User: The target is an anti-sigma factor antagonist from an unclassified Embleya species, a kind of bacterial protein that helps release sigma factors from their inhibitors. The sequence may be one domain of it. Target: MRTTRPRGLRLEGEIDLANVDVVRRVLAAAARDGGDVRVDVSKLAFIDVAGLRVFVDQAGALSRRGGHMVLVGASRQMLRVLALCGWDTVPGLSMVERIAPAPRRPRL
The starting binder is an 80-residue minibinder. Binder: DYYSIPFKLKGGMKIEIMAPKEAISEEKFKKIKKIAEKYRGKNPNAFKLFLEELEKEGAPNSPAEEFLVYMFKIIFEEFQ

The predicted pose of the binder on its target:
Amino acid sequence: MRTTRPRGLRLEGEIDLANVDVVRRVLAAAARDGGDVRVDVSKLAFIDVAGLRVFVDQAGALSRRGGHMVLVGASRQMLRVLALCGWDTVPGLSMVERIAPAPRRPRL
Amino acid sequence: DYYSIPFKLKGGMKIEIMAPKEAISEEKFKKIKKIAEKYRGKNPNAFKLFLEELEKEGAPNSPAEEFLVYMFKIIFEEFQ
């Protein structure tokens, strides 16, 4: 069985007040038609709370349209801030932690 | 397995637009990208001209193609 992987974005660098509005518009465009959106943040060096709120807001909007945002490659610090703000349990958002170079699955 | 299109923002931030390879043929992906690059930097008419030429080629013709087209709309408006 083949599963269609969600389209999306990979973000690299820093998100702050100087560029957060552009990030908001890019995310809104990626989520334009609803459905699932994958956002890879594994190369993101910095993001502030206002930047994280953009993801939360877009995931909420997507959820109301039956879609879902997957935030992949989140750092431990990013996950900690999301949890402190109560955003790790918002509807429409799931997170996959950035995994250090993991060994391959055991041979079993 | 994704096709990706990288774009840089001022200040060193980069985005990559990611389309699953199972959702669009390589031929269509390359065509849309080539037409988009032809009109990059031709604001304010860039998106209009891109869309007009793309429609002559029978695109967008699927949700994956529409995703790319509207991502390029943002590219024409926000990025250089």
Where on the target does it sit, and how are the variants judged?

Expert: It sits across the target's N-terminal loop (Thr3 to Arg7), the strand from Gly8 to Glu12, and a helix running from Val22 to Arg32. Leucines, valines and alanines form a greasy centre, with arginines, Glu12 and Asp33 around it. The binder covers this with two strands and its third helix. Complexes and rankings alike are computed, not measured, so whether any design really binds is unknown.

User: Binder Lys14, in strand 2, pairs with target Glu12 through its backbone, and its side chain makes a salt bridge there. Claim: the p.Lys14Arg variant and the template bind the target about equally. True or false?

Expert: True; the two are predicted to bind about equally, and the template stays as it is. Arg14 keeps both the backbone hydrogen bonds and the salt bridge to Glu12, probably because the positive charge is preserved.

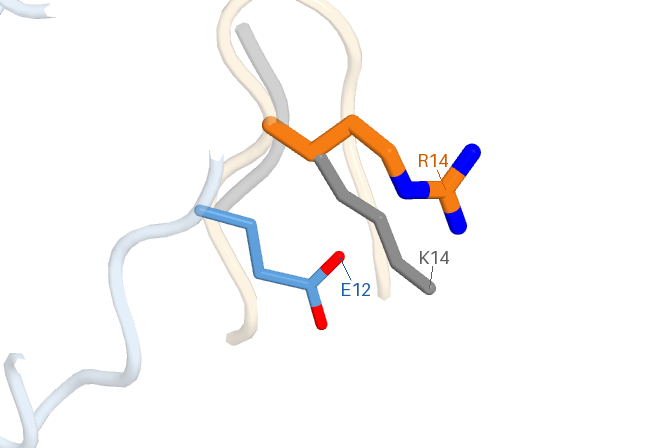
Binder p.Lys14Arg beside target Glu12, with the old side chain in gray, the new one in orange and the target residue in blue. The close-ups each come from a single predicted structure, whose polar contacts are dashed; the text counts only contacts that most of the models share.

User: Glu16, also in strand 2, pairs with target Arg10 through its backbone and by a salt bridge, but lies near the like-charged Glu12. I wonder if you could help me understand the effect of p.Glu16Gln on how well the binder recognises the target.

Expert: Predicted recognition looks essentially the same, so the template is unchanged. Gln16 keeps the backbone pairing and the packing on Arg10, and swaps the salt bridge for a hydrogen bond to Glu12. Losing one attraction and one repulsion may roughly cancel out.

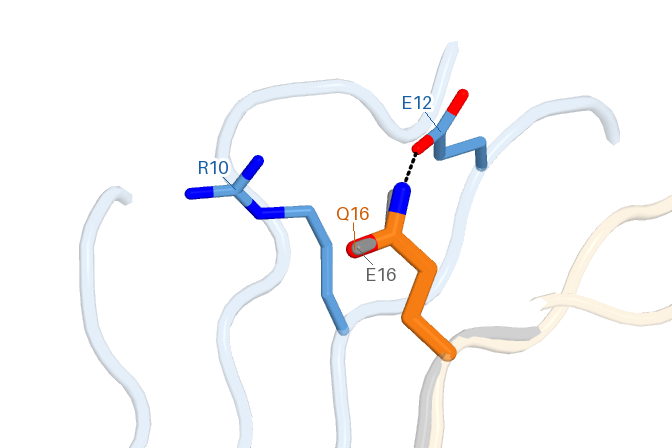
Binder p.Glu16Gln beside target Arg10 and Glu12.

User: Next is a triple variant, p.Met13Tyr/p.Met71Asp/p.Glu78Gln. Met13 in strand 2 packs on target Leu11, Ile15 and Val23. In helix 3, Met71 packs on Ala29 and Ala30, while Glu78 touches Val22 and forms a salt bridge with Arg25. How does it look for binding?

Expert: Poor; binding is predicted to deteriorate badly, and the template stays. The modelled complex is too uncertain for any new contacts to be read from it. A charged Asp71 facing alanines is a plausible problem, but the three mutations can't be separated.

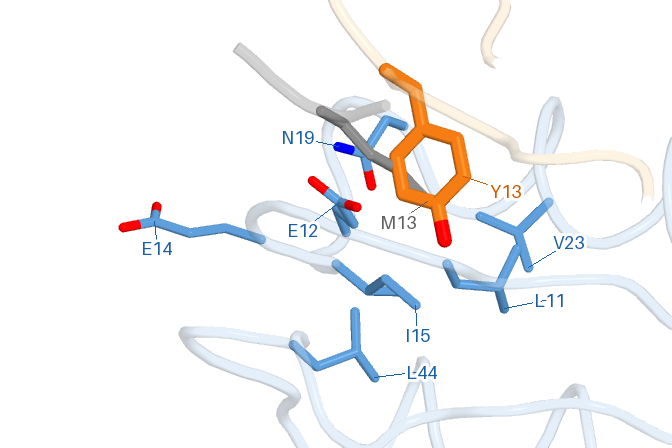
Binder p.Met13Tyr beside target Leu11, Glu12, Glu14, Ile15, Asn19, Val23 and Leu44.

User: Pro20, towards the end of strand 2, packs on target Arg5, Pro6 and Arg7. Claim: the p.Pro20Asp variant and the template bind about equally. True or false?

Expert: False; the variant is predicted to bind worse, so Pro20 stays. Asp20 hydrogen-bonds to the backbone of Arg5 and still packs on that residue, but contact with Pro6 and Arg7 goes. Nearby, Asp1 and Glu22 each lose a hydrogen bond to Arg5, and Met18 loses its packing on Arg10. The new polar contact probably doesn't repay that lost packing.

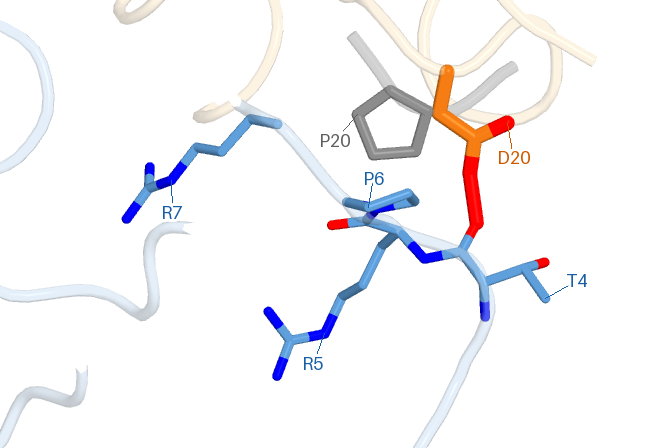
Binder p.Pro20Asp beside target Thr4, Arg5, Pro6 and Arg7.

User: Tyr2, in strand 1, packs on target Arg5, and its side chain hydrogen-bonds to the backbone of Pro6. I wonder how p.Tyr2Glu affects recognition of the target.

Expert: Recognition suffers in the predictions, and the template keeps Tyr2. Glu2 gains a salt bridge with target Arg38, and binder Glu66 gains one with Arg32, yet both of Tyr2's contacts disappear. The likely reading is that a negative charge, even among arginines, doesn't replace the aromatic ring's packing.

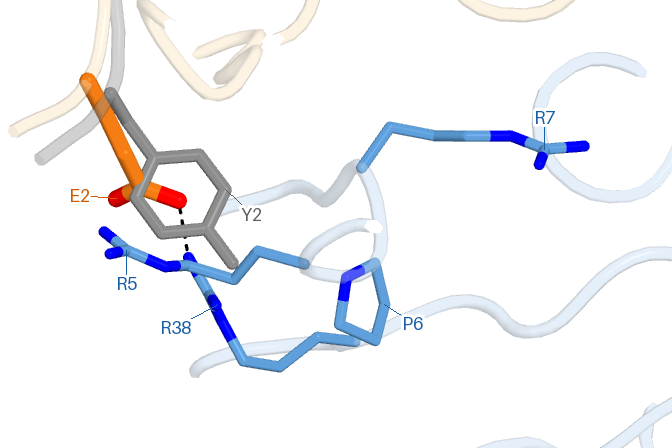
Binder p.Tyr2Glu beside target Arg5, Pro6, Arg7 and Arg38.

User: Tyr70, in helix 3, packs on target Arg32. How does p.Tyr70Asn look for binding?

Expert: Promising: binding is predicted to improve, and Asn70 is carried into the template. The smaller side chain still packs on Arg32 and adds a hydrogen bond to target Asp33. A compact polar group probably suits this charged edge of the site.

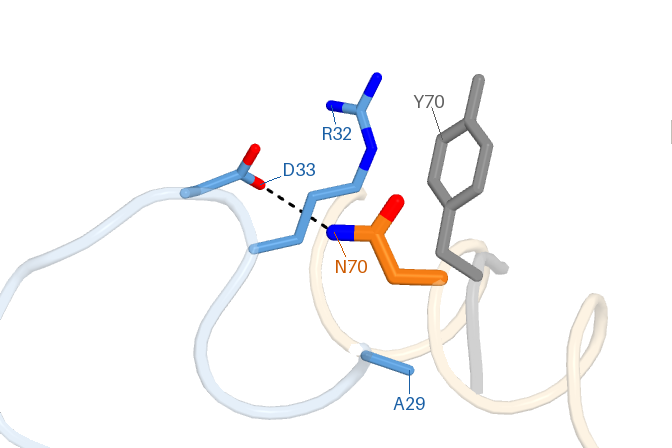
Binder p.Tyr70Asn beside target Ala29, Arg32 and Asp33.

User: Now p.Leu9Ala/p.Met13Arg/p.Glu66Gln. Leu9 in strand 1 packs on target Val22, Met13 on Leu11, Ile15 and Val23, and Glu66 in helix 3 sits near the like-charged Asp33. Claim: this variant and the template bind about equally. True or false?

Expert: False; it is predicted to bind far worse, and the template stands. Ala9 has no steady contact, Arg13 reaches only Asn19, and Gln66 makes slight contact with Asp33. Met18 also loses its packing on Arg10. Less greasy surface at positions 9 and 13 is a likely contributor, though the mutations came together.

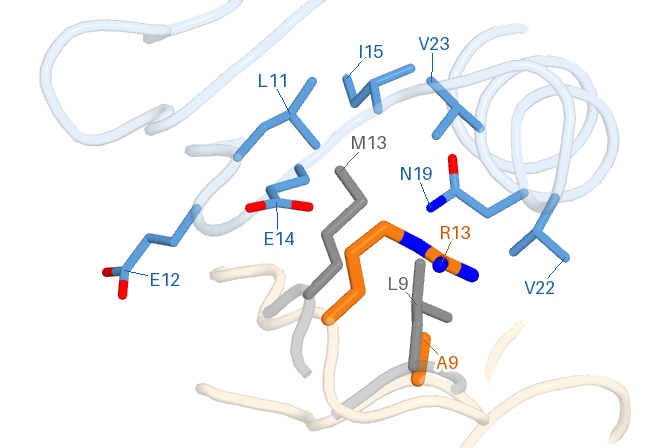
Binder p.Leu9Ala and p.Met13Arg beside target Leu11, Glu12, Glu14, Ile15, Asn19, Val22 and Val23.

User: What about p.Met13Leu/p.Ala23Ser/p.Asn70His? Met13 has the packing just described, Ala23 lies in a loop without steady target contact, and Asn70 touches Arg32 and Asp33. I wonder what this does to recognition.

Expert: Predicted recognition looks essentially the same, so nothing is carried forward. Leu13 packs on Ile15 and Asn19, Ser23 still touches nothing steadily, and His70 keeps the Asp33 hydrogen bond while packing on Ala29, Arg32 and Asp33. Leucine is still nonpolar, which may be why the swap at 13 is tolerated here.

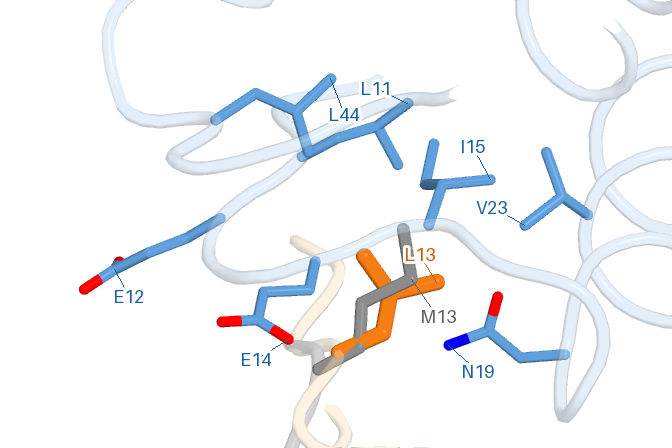
Binder p.Met13Leu beside target Leu11, Glu12, Glu14, Ile15, Asn19, Val23 and Leu44.

User: Consider p.Ile15Trp/p.Glu22Asn/p.Asn70Gln. Ile15 in strand 2 packs on target Leu11 and Val26. Glu22, in a loop, packs on Thr4, forms a salt bridge with Arg5 and hydrogen-bonds to its backbone. Asn70 contacts Arg32 and Asp33. How does it look for binding?

Expert: Poor; a large loss of binding is predicted, and the template is kept. Trp15 actually packs on more residues: Leu9, Leu11, Val23 and Val26. But Asn22 is left with a faint contact to Thr4, and Gln70 no longer bonds to Asp33. The lost charge pairing with Arg5 may matter, though no single mutation can be blamed.

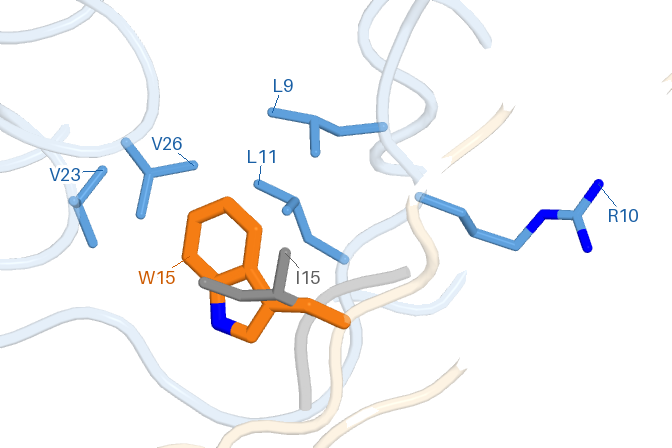
Binder p.Ile15Trp beside target Leu9, Arg10, Leu11, Val23 and Val26.

User: Next, p.Asp1Glu/p.Glu22Gln/p.Phe67Ala. Asp1's backbone hydrogen-bonds to target Arg5, Glu22 holds Thr4 and Arg5, and Phe67 in helix 3 packs on Arg7, Gly8 and Ala30. Claim: this variant and the template bind about equally. True or false?

Expert: False; the variant is predicted to bind far worse, and the template remains. Glu1 and Gln22 now only graze Arg5, and Ala67 only grazes Arg7. Asn70 loses its hydrogen bond to Asp33 as well. Removing a large aromatic ring probably costs packing, but its share can't be isolated.

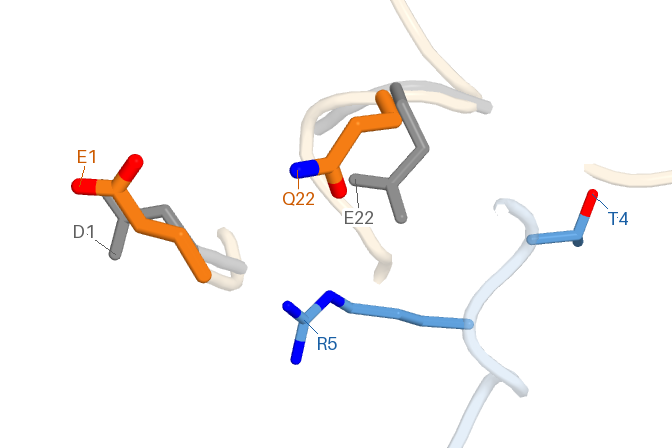
Binder p.Asp1Glu and p.Glu22Gln beside target Thr4 and Arg5.

User: Back at Tyr2, with its packing on Arg5 and its bond to the backbone of Pro6, I wonder what p.Tyr2Lys does to recognition.

Expert: Recognition suffers heavily in the predictions, and Tyr2 is retained. Lys2 makes neither contact and lies close to target Arg10 and Arg38, where like charges likely repel. Met13, Lys14 and Glu16 also lose packing on Leu11, Glu12 and Arg10 respectively.

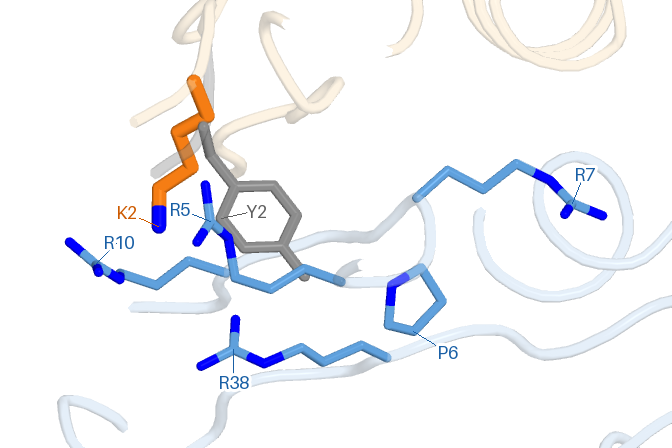
Binder p.Tyr2Lys beside target Arg5, Pro6, Arg7, Arg10 and Arg38.

User: Met71 in helix 3 packs on target Ala29 and Ala30. How does p.Met71Val look for binding?

Expert: Unremarkable, with predicted binding unchanged and Met71 kept. Val71 packs on Ala30 alone, while neighbouring Asn70 picks up Ala29. The side chain is shorter but still nonpolar, which probably suits the alanines well enough.

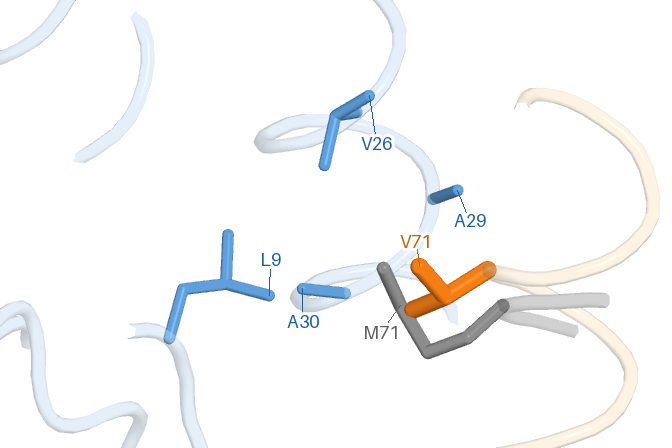
Binder p.Met71Val beside target Leu9, Val26, Ala29 and Ala30.

User: In the current template, Lys14 pairs with target Glu12 through its backbone and packs on it. Claim: the p.Lys14Ile variant and the template bind about equally. True or false?

Expert: True, about equally, as far as the predictions go; Lys14 stays. Ile14 keeps the backbone pairing and the packing. Since those contacts survive without a charge, the side chain's charge probably adds little here.

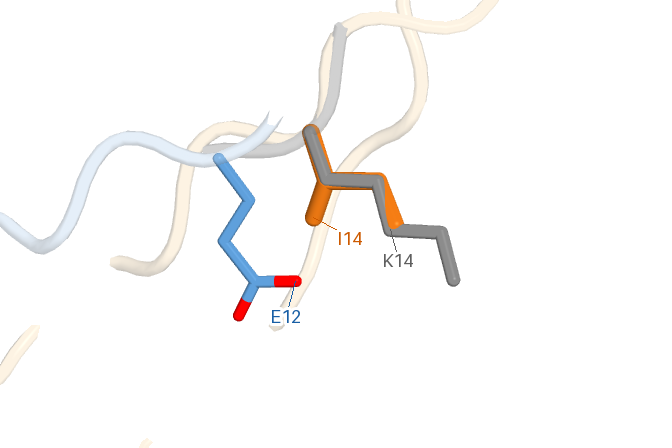
Binder p.Lys14Ile beside target Glu12.

User: Now p.Asp1Lys/p.Glu22Lys/p.Met71Tyr. Asp1 and Glu22 both hold target Arg5, Glu22 also touches Thr4, and Met71 packs on Ala29 and Ala30. I wonder how this combination affects recognition.

Expert: Recognition is predicted to suffer greatly, so the template is unchanged. Lys1 has only a faint contact with Arg5, Lys22 has none that is steady, and Tyr71 shifts to Val26. Strand 2 rearranges too: Met13 trades Val23 for Asn19 and Leu44, and Ile15 gains Val23, while Glu16 loses packing on Arg10 and Phe67 on Gly8. Two positive charges near Arg5 are a likely handicap, but Tyr71 may share the blame.

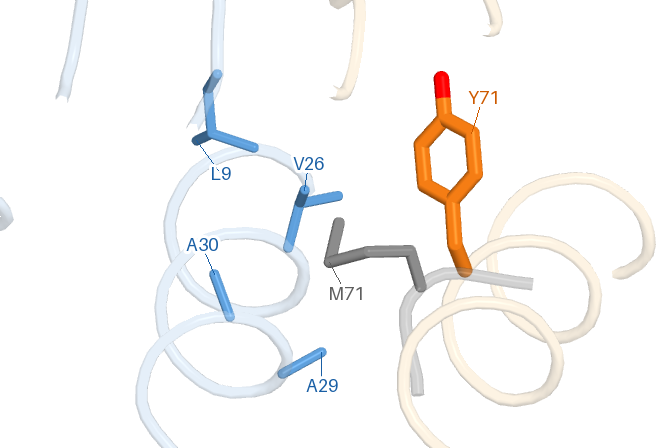
Binder p.Met71Tyr beside target Leu9, Val26, Ala29 and Ala30.

User: How does p.Phe67Leu/p.Asn70His/p.Ile74Tyr look for binding? All three are in helix 3: Phe67 packs on target Arg7, Gly8 and Ala30, Asn70 contacts Arg32 and Asp33, and Ile74 packs on Arg25, Val26 and Ala29.

Expert: Poor; binding is predicted to deteriorate sharply, and the template holds. Leu67 keeps only Arg7, His70 contacts Arg32 but not Asp33, and Tyr74 drops Val26. Weaker nonpolar packing at 67 and 74 may be the cause, since His70 was tolerated in an earlier combination, but that isn't proof.

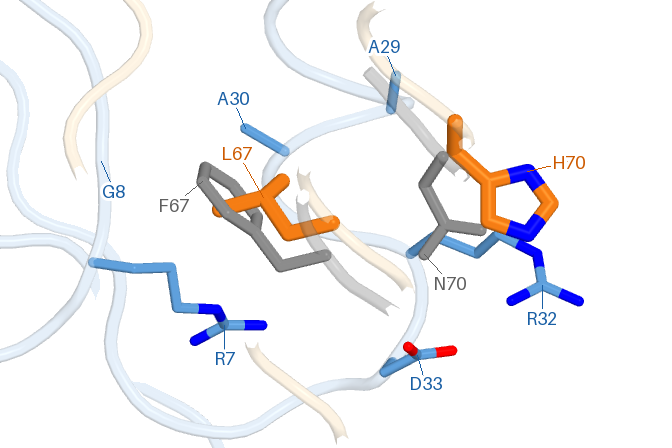
Binder p.Phe67Leu and p.Asn70His beside target Arg7, Gly8, Ala29, Ala30, Arg32 and Asp33.

User: Met18, in strand 2, pairs with target Gly8 through its backbone and packs on Gly8, Leu9 and Arg10. Claim: the p.Met18Leu variant and the template bind about equally. True or false?

Expert: True; predicted binding is about equal, and Met18 stays. Leu18 reproduces every one of those contacts, as might be expected from a nonpolar side chain of similar size.

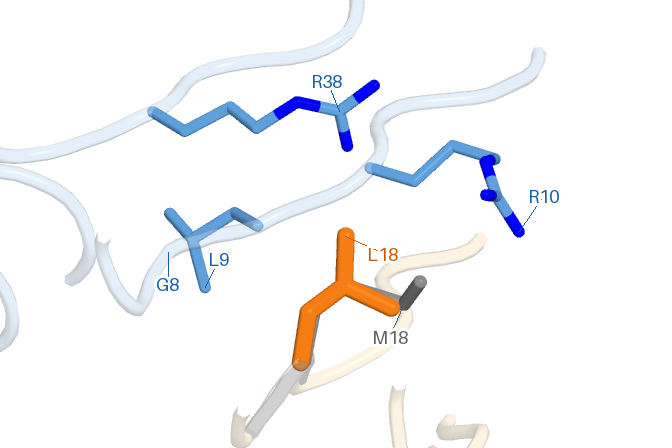
Binder p.Met18Leu beside target Gly8, Leu9, Arg10 and Arg38.

User: Then p.Met18Asp/p.Phe67Tyr/p.Glu78Ala. Met18 and Phe67 have the contacts already described, and Glu78 packs on target Val22 and forms a salt bridge with Arg25. I wonder what happens to recognition.

Expert: Recognition suffers badly in the predictions, and the template is kept. Asp18 keeps its backbone pairing and gains a salt bridge with Arg10, but loses its packing. Tyr67 still packs on Arg7 and Ala30 and hydrogen-bonds to the backbone of Gly8, while Ala78 touches nothing steadily. Asp1 loses its bond to Arg5, and Met13 gains Asn19. Lost packing at 18 and the lost salt bridge at 78 are both plausible causes, and the variant can't tell them apart.

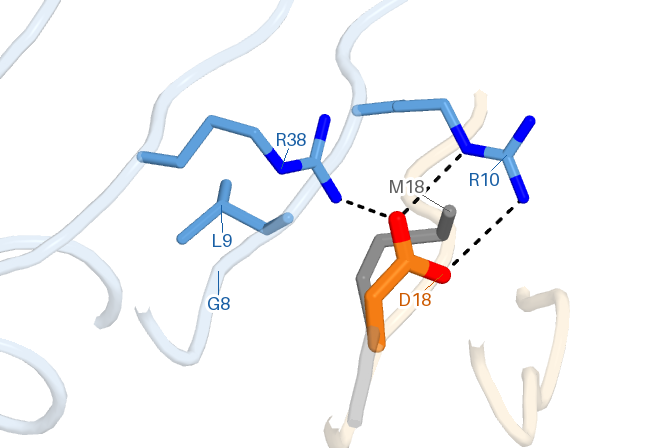
Binder p.Met18Asp beside target Gly8, Leu9, Arg10 and Arg38.

User: How does p.Asp1Ser/p.Gly11Thr/p.Lys33Ile look for binding? Asp1's backbone bonds to target Arg5, while Gly11, in the loop between the first two strands, and Lys33, in helix 1, have no steady target contact.

Expert: Promising: binding is predicted to improve, and all three mutations enter the template. Ser1 keeps the backbone bond to Arg5, Thr11 packs on Ala18 and Asn19 and hydrogen-bonds to Asn19, and Ile33 still touches nothing steadily. The new contacts at Thr11 are a likely contributor, but the gain belongs to the trio.

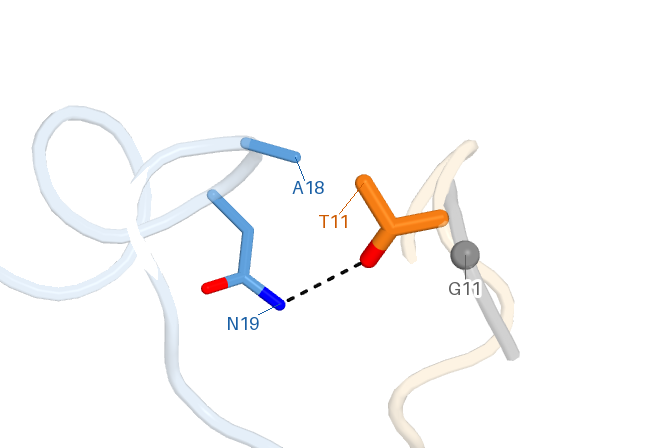
Binder p.Gly11Thr beside target Ala18 and Asn19.

User: Which design is the overall best, and what does this target want from a binder?

Expert: The best is the template as it now stands, the starting binder with p.Asp1Ser/p.Gly11Thr/p.Lys33Ile/p.Tyr70Asn, predicted to bind better than the start. Final binder: SYYSIPFKLKTGMKIEIMAPKEAISEEKFKKIIKIAEKYRGKNPNAFKLFLEELEKEGAPNSPAEEFLVNMFKIIFEEFQ

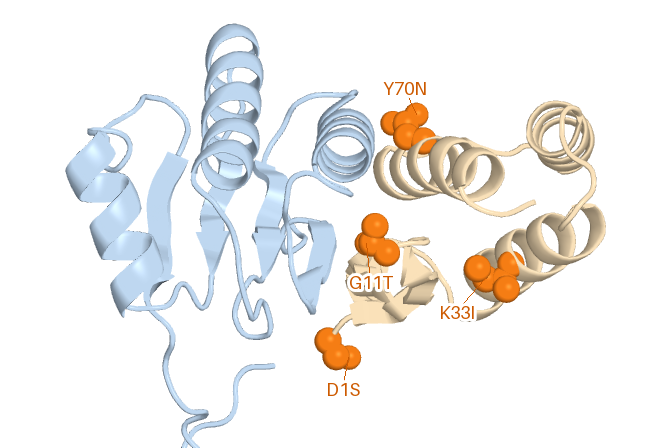
The whole final complex, with the target in pale blue, the binder in pale orange and the side chains that differ from the start as orange spheres.

The predictions favor an aromatic Tyr2 and a snug Pro20 against the target's N-terminal loop; single changes to charged residues hurt at both. Strand 2 should keep its backbone pairing with Gly8, Arg10 and Glu12. Its side chains at 14 and 16 tolerate change, while 18 accepts leucine as readily as methionine.

Over the greasy centre, nonpolar side chains look best at 9, 13, 15, 67, 71 and 74. Valine is fine at 71, and leucine passes at 13 in combination. Polar, shrunken or oversized replacements here appear only in losing combinations, so their individual costs are uncertain. Retaining Glu22 for Arg5 and Glu78 for Arg25 also seems prudent, with the same doubt.

At the rim, Asn70 near Arg32 and Asp33 is the clearest gain, being a single mutation, and Thr11 beside Asn19 is promising but unisolated. Avoid placing positive charge near the target's arginines, and don't expect a new salt bridge to make up for lost packing.